Mutating a two-helix minibinder against the S23 ribosomal protein

The target is the bacterial S23 ribosomal protein, possibly a single domain of it.

Target sequence: MVITTGGYKSLPFFKQTEIIHDFTVAFVKLYINLKSRTSDQMEQAARSGKQNISEGYLQKSLEDRIKLLGVARGSLKELLNDYLDFLRQRNLLLWDLNDQKAKIYLLSPESAANAMICLINQTNRLLDTRLRWTEEKFVREGGFRENLFKKRLAYRNQT

Starting binder sequence: MSYDEVYEEYKKAARKVRKVIKKMRKNDDDDDDDDDDDDDDDSKIDRKKLFKGIKELAKFALKFLLVQFE

This is the structural model for those sequences.
Amino acid sequence: MVITTGGYKSLPFFKQTEIIHDFTVAFVKLYINLKSRTSDQMEQAARSGKQNISEGYLQKSLEDRIKLLGVARGSLKELLNDYLDFLRQRNLLLWDLNDQKAKIYLLSPESAANAMICLINQTNRLLDTRLRWTEEKFVREGGFRENLFKKRLAYRNQT
Amino acid sequence: MSYDEVYEEYKKAARKVRKVIKKMRKNDDDDDDDDDDDDDDDSKIDRKKLFKGIKELAKFALKFLLVQFE
């Protein structure tokens, strides 16, 4: 299968990581001390989630793509925990779906963190689906490195 | 509304937020005590713009969730 480069920008979960990154940059300036390590850590986790998706789709190897998408998922999970900690440390509530629909338009740190928790969870579900599909493809078709080795072996056997 | 249409509207909102953040960072680099009285009004306006921007980004986060529920 042809691994497309550059086409990843149209993928829904990548677009969602751009939103998560931009939102998190704004969130930390509004609600977290700019000089704190938490502010830097949240921005870095959001950026890492986005950047590792783009790097994974720039690889020729399905193996490397799987690895980098896994790193992106881990970075987003780290950011998810940072938002959950924000709610817990401030005695704010984690909302269920009905609360989110009713309250997400309120301007508050609680609504902002809940919006991101929901979006990050959805993004990770989409990443998990993509990872499973890519792993199944790798099992069926072999990876770039494996196929390159097979070509080298075929060349050697021609003599 | 298609996923791509929601994304394009998001980019407009995100650009506004990035402009506010860039302005706030320039004010942090200007550590000058001479202009406190006027800067308080400007700082409050910048924070109000950032609040408005984050509210708009939250609306797009919800729209993305709703598109996925369809």

The structures and the score that ranks the designs both come from a structure prediction model; nothing here was measured in the lab.

The candidate R18K + F51A + L62I is superior by the score, so all three mutations are carried forward. Position 18 lies in the binder's helix 1, and positions 51 and 62 lie in helix 2. Lys18 keeps the salt bridge that Arg18 makes with the target's Asp22, and Ile62 still lies against the target's Ile104. Ala51 retains contact with the target's Leu30 but gives up Tyr31 and Leu107. Elsewhere, the binder's Arg47 gains a hydrogen bond to the backbone of the target's Lys29, which may help offset that loss. The three mutations are not separated, so none can claim the gain.

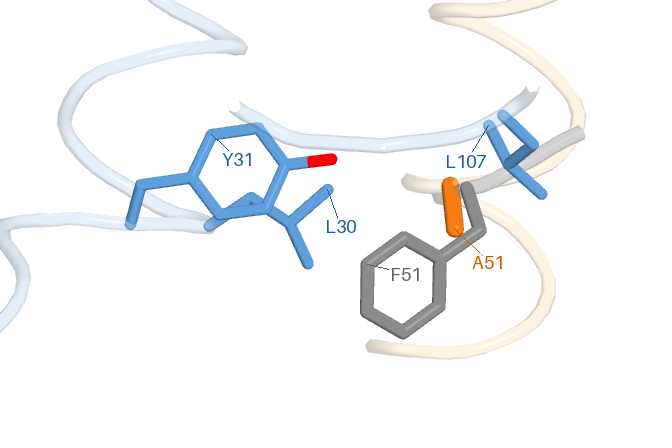
F51A on the binder, with the old side chain in gray, the new one in orange and target residues Leu30, Tyr31 and Leu107 in blue. The close-ups each come from a single predicted structure, whose polar contacts are dashed; the text follows the consensus of the predictions, so the two can differ.

The candidate D4E + Y7E + I54V is far inferior by the score, and the best design so far stays unchanged. In that design, helix 1 places Asp4 in a salt bridge with the target's Lys15, while Tyr7 covers Lys15 and hydrogen-bonds to Glu18. In helix 2, Ile54 fills a nonpolar patch of Phe23, Ala26, Phe27 and Leu30. The model no longer places the binder reliably, so the new contacts cannot be read. One plausible problem is Glu7, which brings a negative charge near the target's own Glu18, but the mutations are not tested apart here.

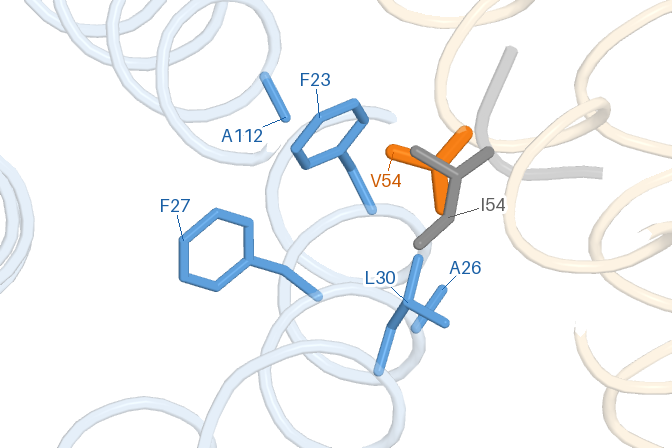
I54V on the binder, with target residues Phe23, Ala26, Phe27, Leu30 and Ala112.

The candidate Y10W + L50I + L57R is far inferior by the score and is not kept. Tyr10, in helix 1, hydrogen-bonds to the backbone of the target's Glu18 and to Asp22, and also lies against Ile19 and Asp22. In helix 2, Leu50 meets Ala26, Lys29 and Leu30, and Leu57 meets Phe23. Again the predicted placement is too uncertain to show what replaces these contacts. Arg57 would set a charged group against the aromatic Phe23 in place of a nonpolar one, a likely handicap, though the larger Trp10 could also contribute.

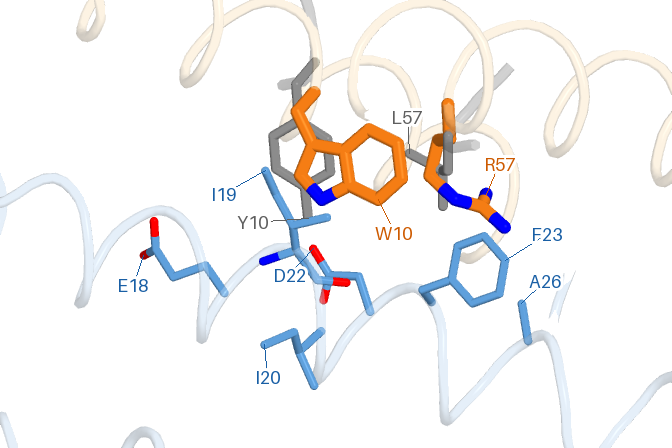
Y10W and L57R on the binder, laid onto the earlier design's pose, with target residues Glu18, Ile19, Ile20, Asp22, Phe23 and Ala26.

The candidate L50D + A51E + L66T is inferior by the score, leaving the best design so far as it was. All three positions are in helix 2. Leu50 touches the target's Ala26, Lys29 and Leu30, Ala51 touches Leu30, and Leu66 has no lasting contact with the target. The new arrangement is not predicted with confidence. The two acidic side chains probably suit nonpolar Ala26 and Leu30 poorly, even with Lys29 nearby to attract them.

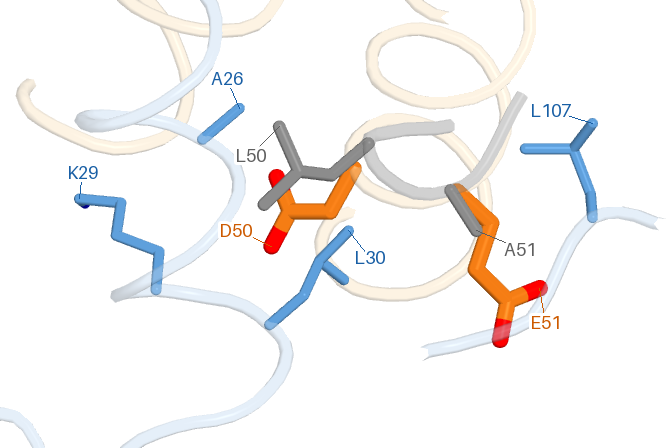
L50D and A51E on the binder, with target residues Ala26, Lys29, Leu30 and Leu107.

The candidate Y3F + R47L + L50M is inferior by the score, and none of its mutations is adopted. Tyr3, near the start of helix 1, hydrogen-bonds to the backbone of the target's Pro12 and to Gln16. Arg47, early in helix 2, hydrogen-bonds to the backbone of Lys29 and Leu30 and lies along Leu30. The model gives no trustworthy view of the replacements. Phe3 and Leu47 both lack the polar groups needed for those side-chain hydrogen bonds, which may explain the drop; the effect of Met50 cannot be separated.

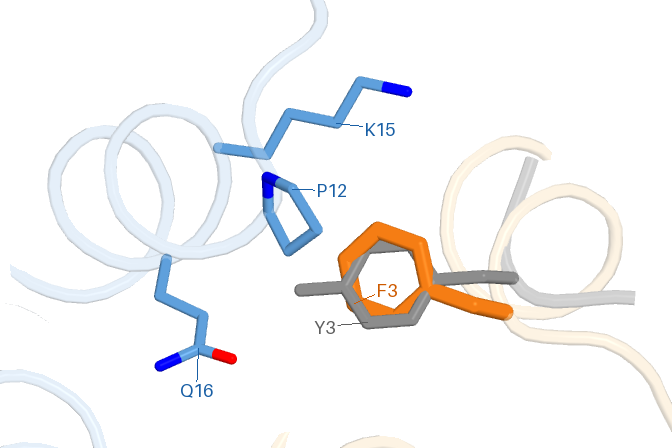
Y3F on the binder, with target residues Pro12, Lys15 and Gln16.

The candidate I54L is superior by the score and becomes the best design so far. This single mutation sits in the middle of helix 2. Leu54 keeps every contact Ile54 has, with the target's Phe23, Ala26, Phe27 and Leu30, and adds Tyr31. The two side chains are equally nonpolar and similar in size but branch differently, which probably lets Leu reach the extra aromatic residue.

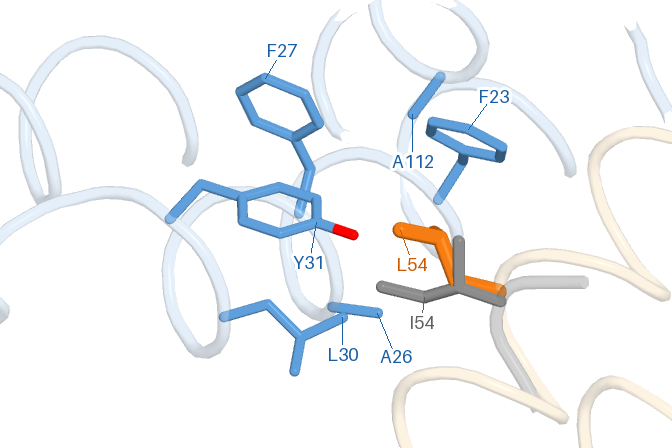
I54L on the binder, with target residues Phe23, Ala26, Phe27, Leu30, Tyr31 and Ala112.

The candidate L57H is inferior by the score, so Leu57 stays. In helix 2, Leu57 rests on the target's Phe23. His57 still meets Phe23 and also touches Asp22, yet contacts fade elsewhere: the binder's Ile21 leaves Val25, and Arg47 loses its hydrogen bond to the backbone of Lys29. His is more polar than Leu and is probably a poorer partner for Phe23.

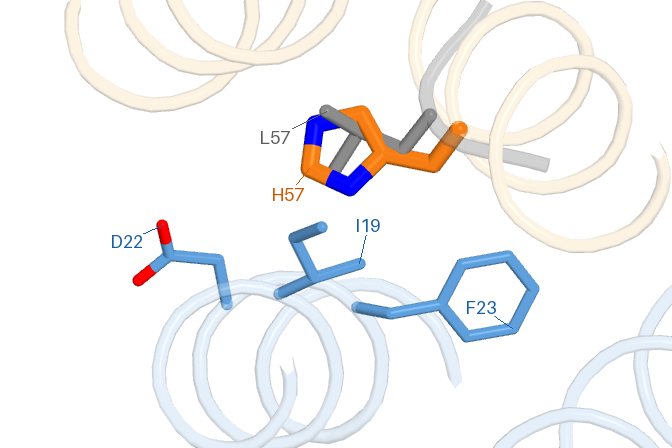
L57H on the binder, with target residues Ile19, Asp22 and Phe23.

The candidate Y7D + R47S + K55F is inferior by the score and is set aside. Asp7 gains a salt bridge with the target's Lys15 but loses Tyr7's hydrogen bond to Glu18. Ser47 only grazes Leu30, and Arg47's backbone hydrogen bonds to Lys29 and Leu30 disappear. Phe55 covers Leu106 and Leu107, but Lys55's hydrogen bond to the backbone of Tyr105 is gone. The binder's Phe64 picks up Lys15 and Gln16, while Tyr3 loses its hydrogen bond to the backbone of Pro12. Taken together, the polar contacts lost probably outweigh those gained, with no single mutation to blame.

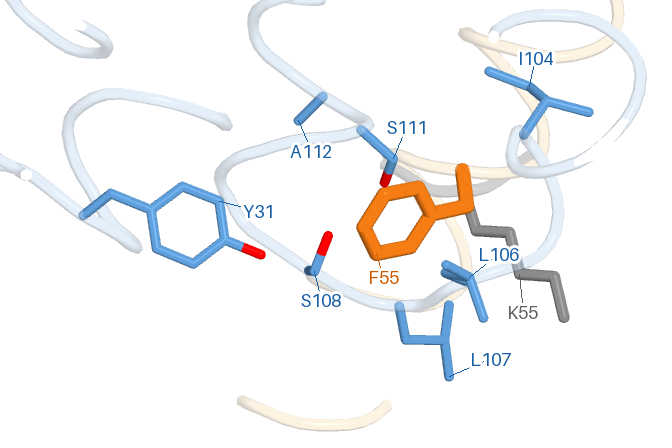
K55F on the binder, with target residues Tyr31, Ile104, Leu106, Leu107, Ser108, Ser111 and Ala112.

The candidate Y7F + L50E + K52R is far inferior by the score, and the best design so far stands. Phe7 keeps an aromatic ring but lacks the hydroxyl with which Tyr7 can hydrogen-bond to the target's Glu18. Glu50 replaces the nonpolar Leu50 beside Ala26, Lys29 and Leu30. Lys52 has no lasting contact with the target to lose. The predicted placement is again unreliable. A charged group against Ala26 and Leu30 is a reasonable suspect, but the candidate does not isolate it.

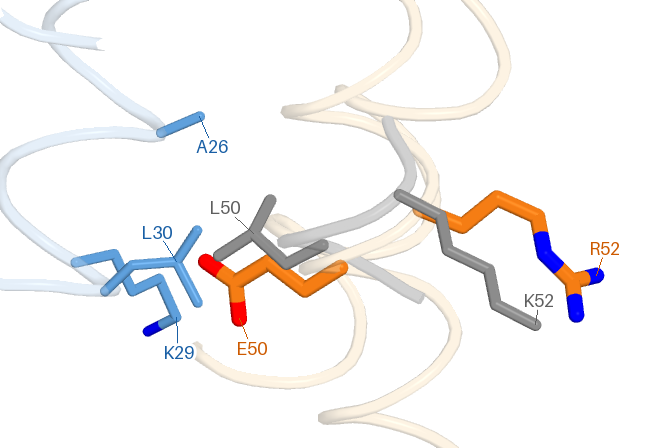
L50E and K52R on the binder, with target residues Ala26, Lys29 and Leu30.

The candidate Y7D is far inferior by the score and is rejected. Here the mutation stands alone, so the drop belongs to position 7. Tyr7 covers the target's Lys15 and hydrogen-bonds to Glu18; Asp7 leaves the binder without a dependable predicted placement. Asp lacks the broad aromatic ring, and that loss probably matters more than any attraction to Lys15. Why this single mutation fares worse than the earlier combination containing it is not clear from the contacts.

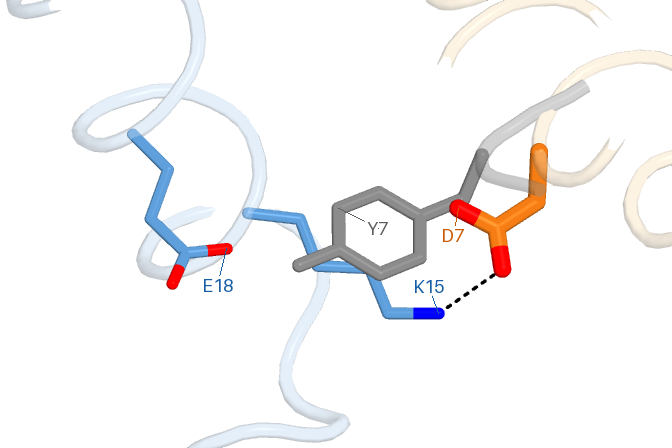
Y7D on the binder, with target residues Lys15 and Glu18.

The candidate R47W is far inferior by the score, so Arg47 remains. Also a single mutation, it replaces a side chain that hydrogen-bonds to the backbone of the target's Lys29 and Leu30 while lying along Leu30. With Trp47 the model finds no placement it can support. Trp offers fewer hydrogen-bonding groups than Arg, a likely weakness where the target presents its backbone.

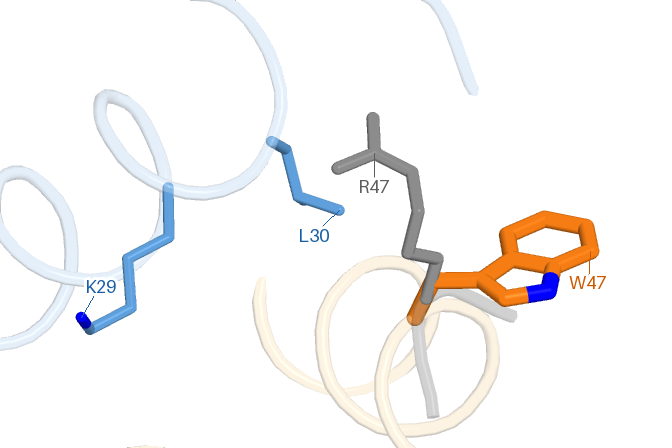
R47W on the binder, with target residues Lys29 and Leu30.

The candidate L54A + L65M + L66M is inferior by the score, and its mutations are dropped. Ala54 only brushes Phe23 and Leu30, where Leu54 also reaches Ala26, Phe27 and Tyr31. Met65 keeps the target's Cys118 but loses Leu119 and Gln122. Met66 gains firmer contact with Lys101, while the binder's Ala51 loses Leu30. The small Ala54 probably leaves the nonpolar patch underfilled, although Met65 may share responsibility.

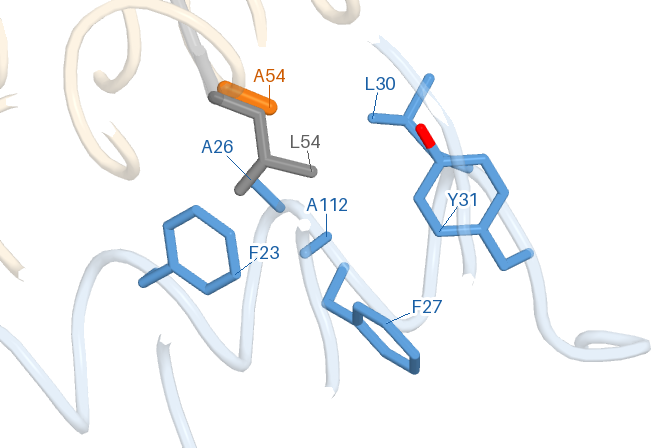
L54A on the binder, with target residues Phe23, Ala26, Phe27, Leu30, Tyr31 and Ala112.

The candidate Y3A + D34S + F64D is far inferior by the score and changes nothing in the best design so far. Ala3 loses all of Tyr3's contacts: the hydrogen bonds to Gln16 and the backbone of Pro12, and the packing against Pro12 and Lys15. Asp64 loses Phe64's contact with Ile19 and merely grazes Gln16. Position 34, in the loop between the helices, has no lasting target contact before or after. Losing two aromatic side chains probably strips away much of the contact at this end of the interface, but their shares cannot be divided.

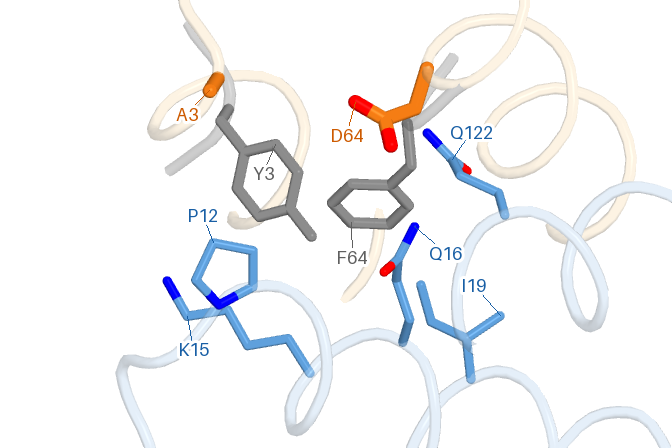
Y3A and F64D on the binder, with target residues Pro12, Lys15, Gln16, Ile19 and Gln122.

The candidate Y10M + M24L is far inferior by the score, and both original residues stay. Met10 still touches the target's Ile19 but loses Tyr10's hydrogen bonds to Asp22 and the backbone of Glu18. Leu24 only skims Lys29, which Met24 covers more fully. Other contacts shift: the binder's Lys18 now lies against Asp22, Asp4 loses its salt bridge with Lys15, and Phe64 exchanges Ile19 for Gln16. Loss of the aromatic ring at position 10 may contribute, but the pair is not separated.

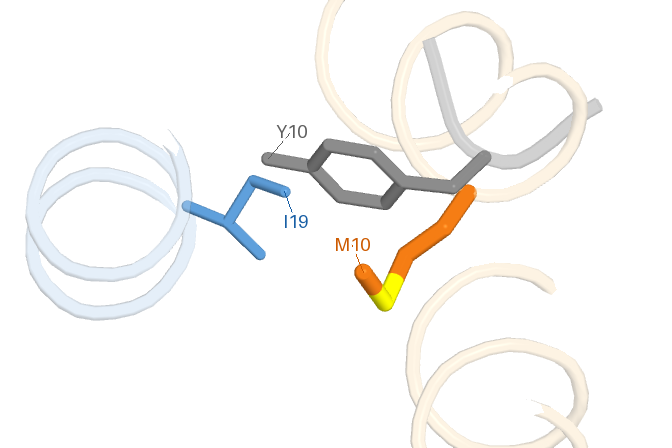
Y10M on the binder, with the old binder laid onto the new pose and target residue Ile19.

The candidate A58L is superior by the score, and Leu58 is carried forward. In helix 2, Ala58 touches only the target's Phe23; Leu58 touches Phe23 and Leu107. The binder's Leu54 also gains Leu107, while Lys59 loses contact with Tyr105. Because this is a single mutation, the gain belongs to it. The larger nonpolar side chain probably covers more of the target's nonpolar surface.

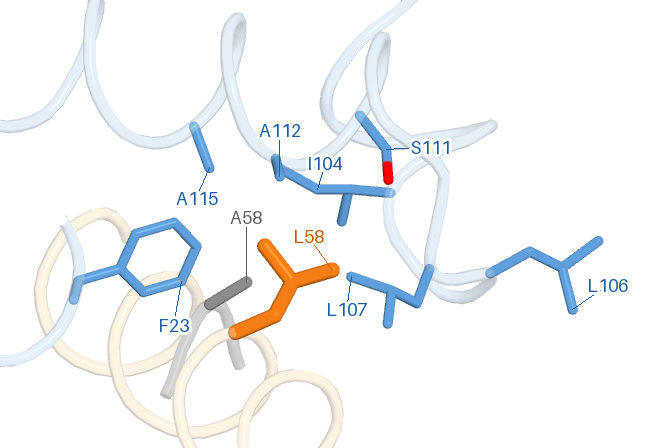
A58L on the binder, with target residues Phe23, Ile104, Leu106, Leu107, Ser111, Ala112 and Ala115.

The candidate Y10F + L65I + L66E is superior by the score, and all three mutations are kept. Phe10 gives up Tyr10's hydrogen bond to the backbone of the target's Ile19, but still covers Ile19 and adds Asp22. Ile65 keeps Cys118, Leu119 and Gln122 and adds Ala115. Glu66 forms a hydrogen bond with Tyr105, where Leu66 has no lasting contact. Nearby, the binder's Tyr7 reaches Ile19 and Ala14 reaches Asp22. The added polar contact from Glu66 may help, but the gain is shared among three untested parts.

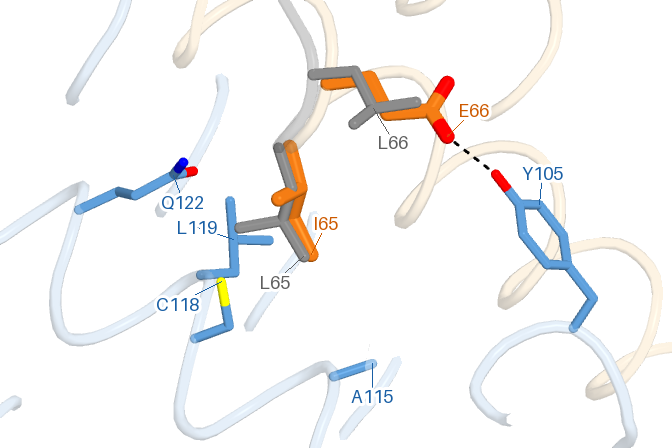
L65I and L66E on the binder, with target residues Tyr105, Ala115, Cys118, Leu119 and Gln122.

The candidate R25N + Q68L is superior by the score, so both mutations join the best design so far. In helix 1, Arg25 forms a salt bridge with the target's Glu43; Asn25 gives that up and hydrogen-bonds to Lys29. Near the end of helix 2, Leu68 loses Gln68's hydrogen bond to Gln16 and only lightly meets Leu97, Cys118 and Arg125. The binder's Phe69 gains Leu97 and Lys101 but leaves Gln122. Removing a positive charge close to Lys29 may be favorable, though neither mutation is tested alone.

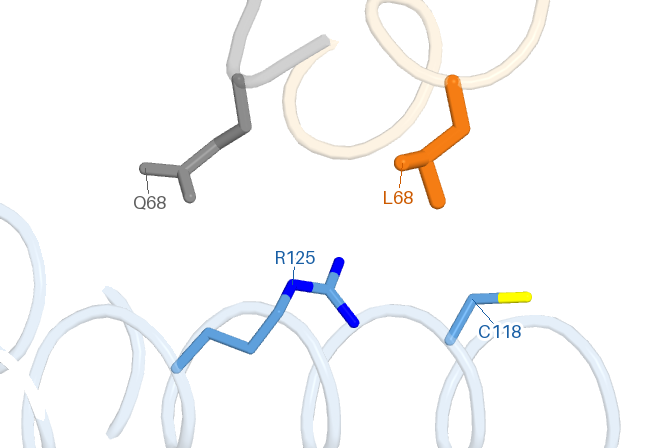
Q68L on the binder, with the old binder laid onto the new pose and target residues Cys118 and Arg125.

The candidate D28E + K49Q + G53V is far inferior by the score and is not adopted. Asp28, at the end of helix 1, makes a salt bridge with the target's Lys29; Glu28 loses it and only lightly touches Lys29 and Leu34. Positions 49 and 53, in helix 2, have no lasting target contact before or after. The binder's Leu68 gains Gln16, while Phe69 loses Lys101. The lost salt bridge probably hurts, but the contacts do not show whether it accounts for so large a drop.

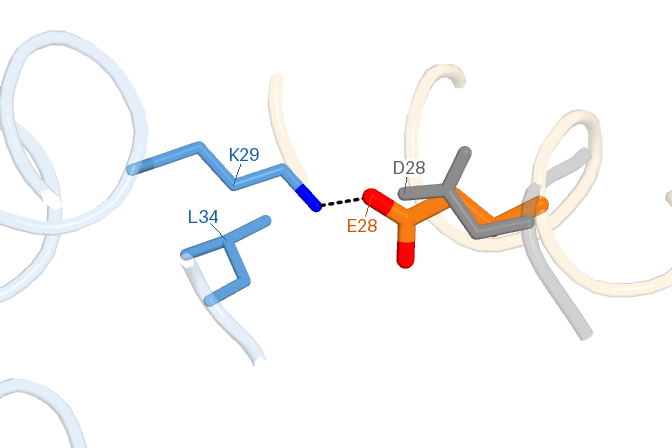
D28E on the binder, with target residues Lys29 and Leu34.

The overall best is therefore the design that took in R25N + Q68L, and it is far superior to the starting design by the score.

Final binder sequence: MSYDEVYEEFKKAARKVKKVIKKMNKNDDDDDDDDDDDDDDDSKIDRKKLAKGLKELLKFAIKFIEVLFE

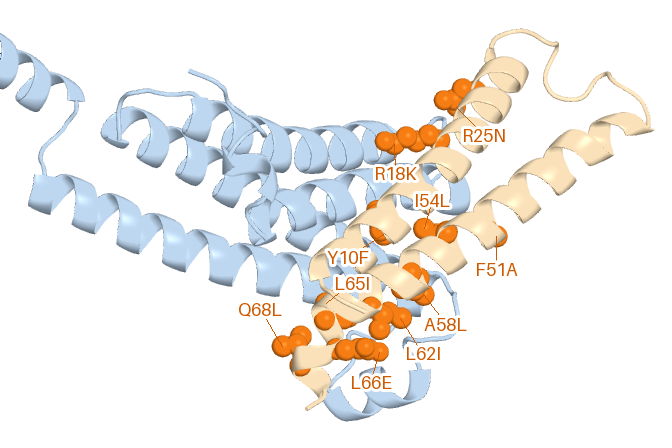
The whole final complex, with the target in pale blue, the binder in pale orange and the side chains that differ from the start as orange spheres.

The predictions favor a binder whose second helix presents a nonpolar face to this target. Leu54 and Leu58 have the clearest support, since each is superior as a single mutation; together they cover Phe23, Tyr31 and Leu107. Leu57 should also stay nonpolar against Phe23, as His alone is inferior. Leu50 suits Ala26, Lys29 and Leu30, and every replacement tried there falls short, though always alongside other mutations. Ile65 appears in a superior combination and Met65 in an inferior one, so that preference is tentative.

Around this nonpolar face, particular polar and aromatic groups seem to matter. Arg47 is favored where it can hydrogen-bond to the target's backbone near Leu30, and Trp is a poor substitute. Tyr7 is favored beside Lys15 and Glu18, and Asp alone is far inferior. Tyr3 makes hydrogen bonds near Pro12 and Gln16, and Phe64 touches Ile19; the combinations that alter them do poorly. Position 10 accepts Phe in a superior combination, so the hydroxyl of Tyr is not essential there. Asp4 and Asp28 pair with Lys15 and Lys29, and lengthening either to Glu occurs only in far inferior combinations. Lys18 pairs with Asp22, while Asn25 and Glu66 add hydrogen bonds to Lys29 and Tyr105.

What the predictions disfavor is charge set against Phe23, Ala26 or Leu30, a side chain too small to fill the patch around position 54, and the loss of Tyr7 or Arg47. Where mutations were tested only together, these preferences are best treated as hypotheses to separate one at a time.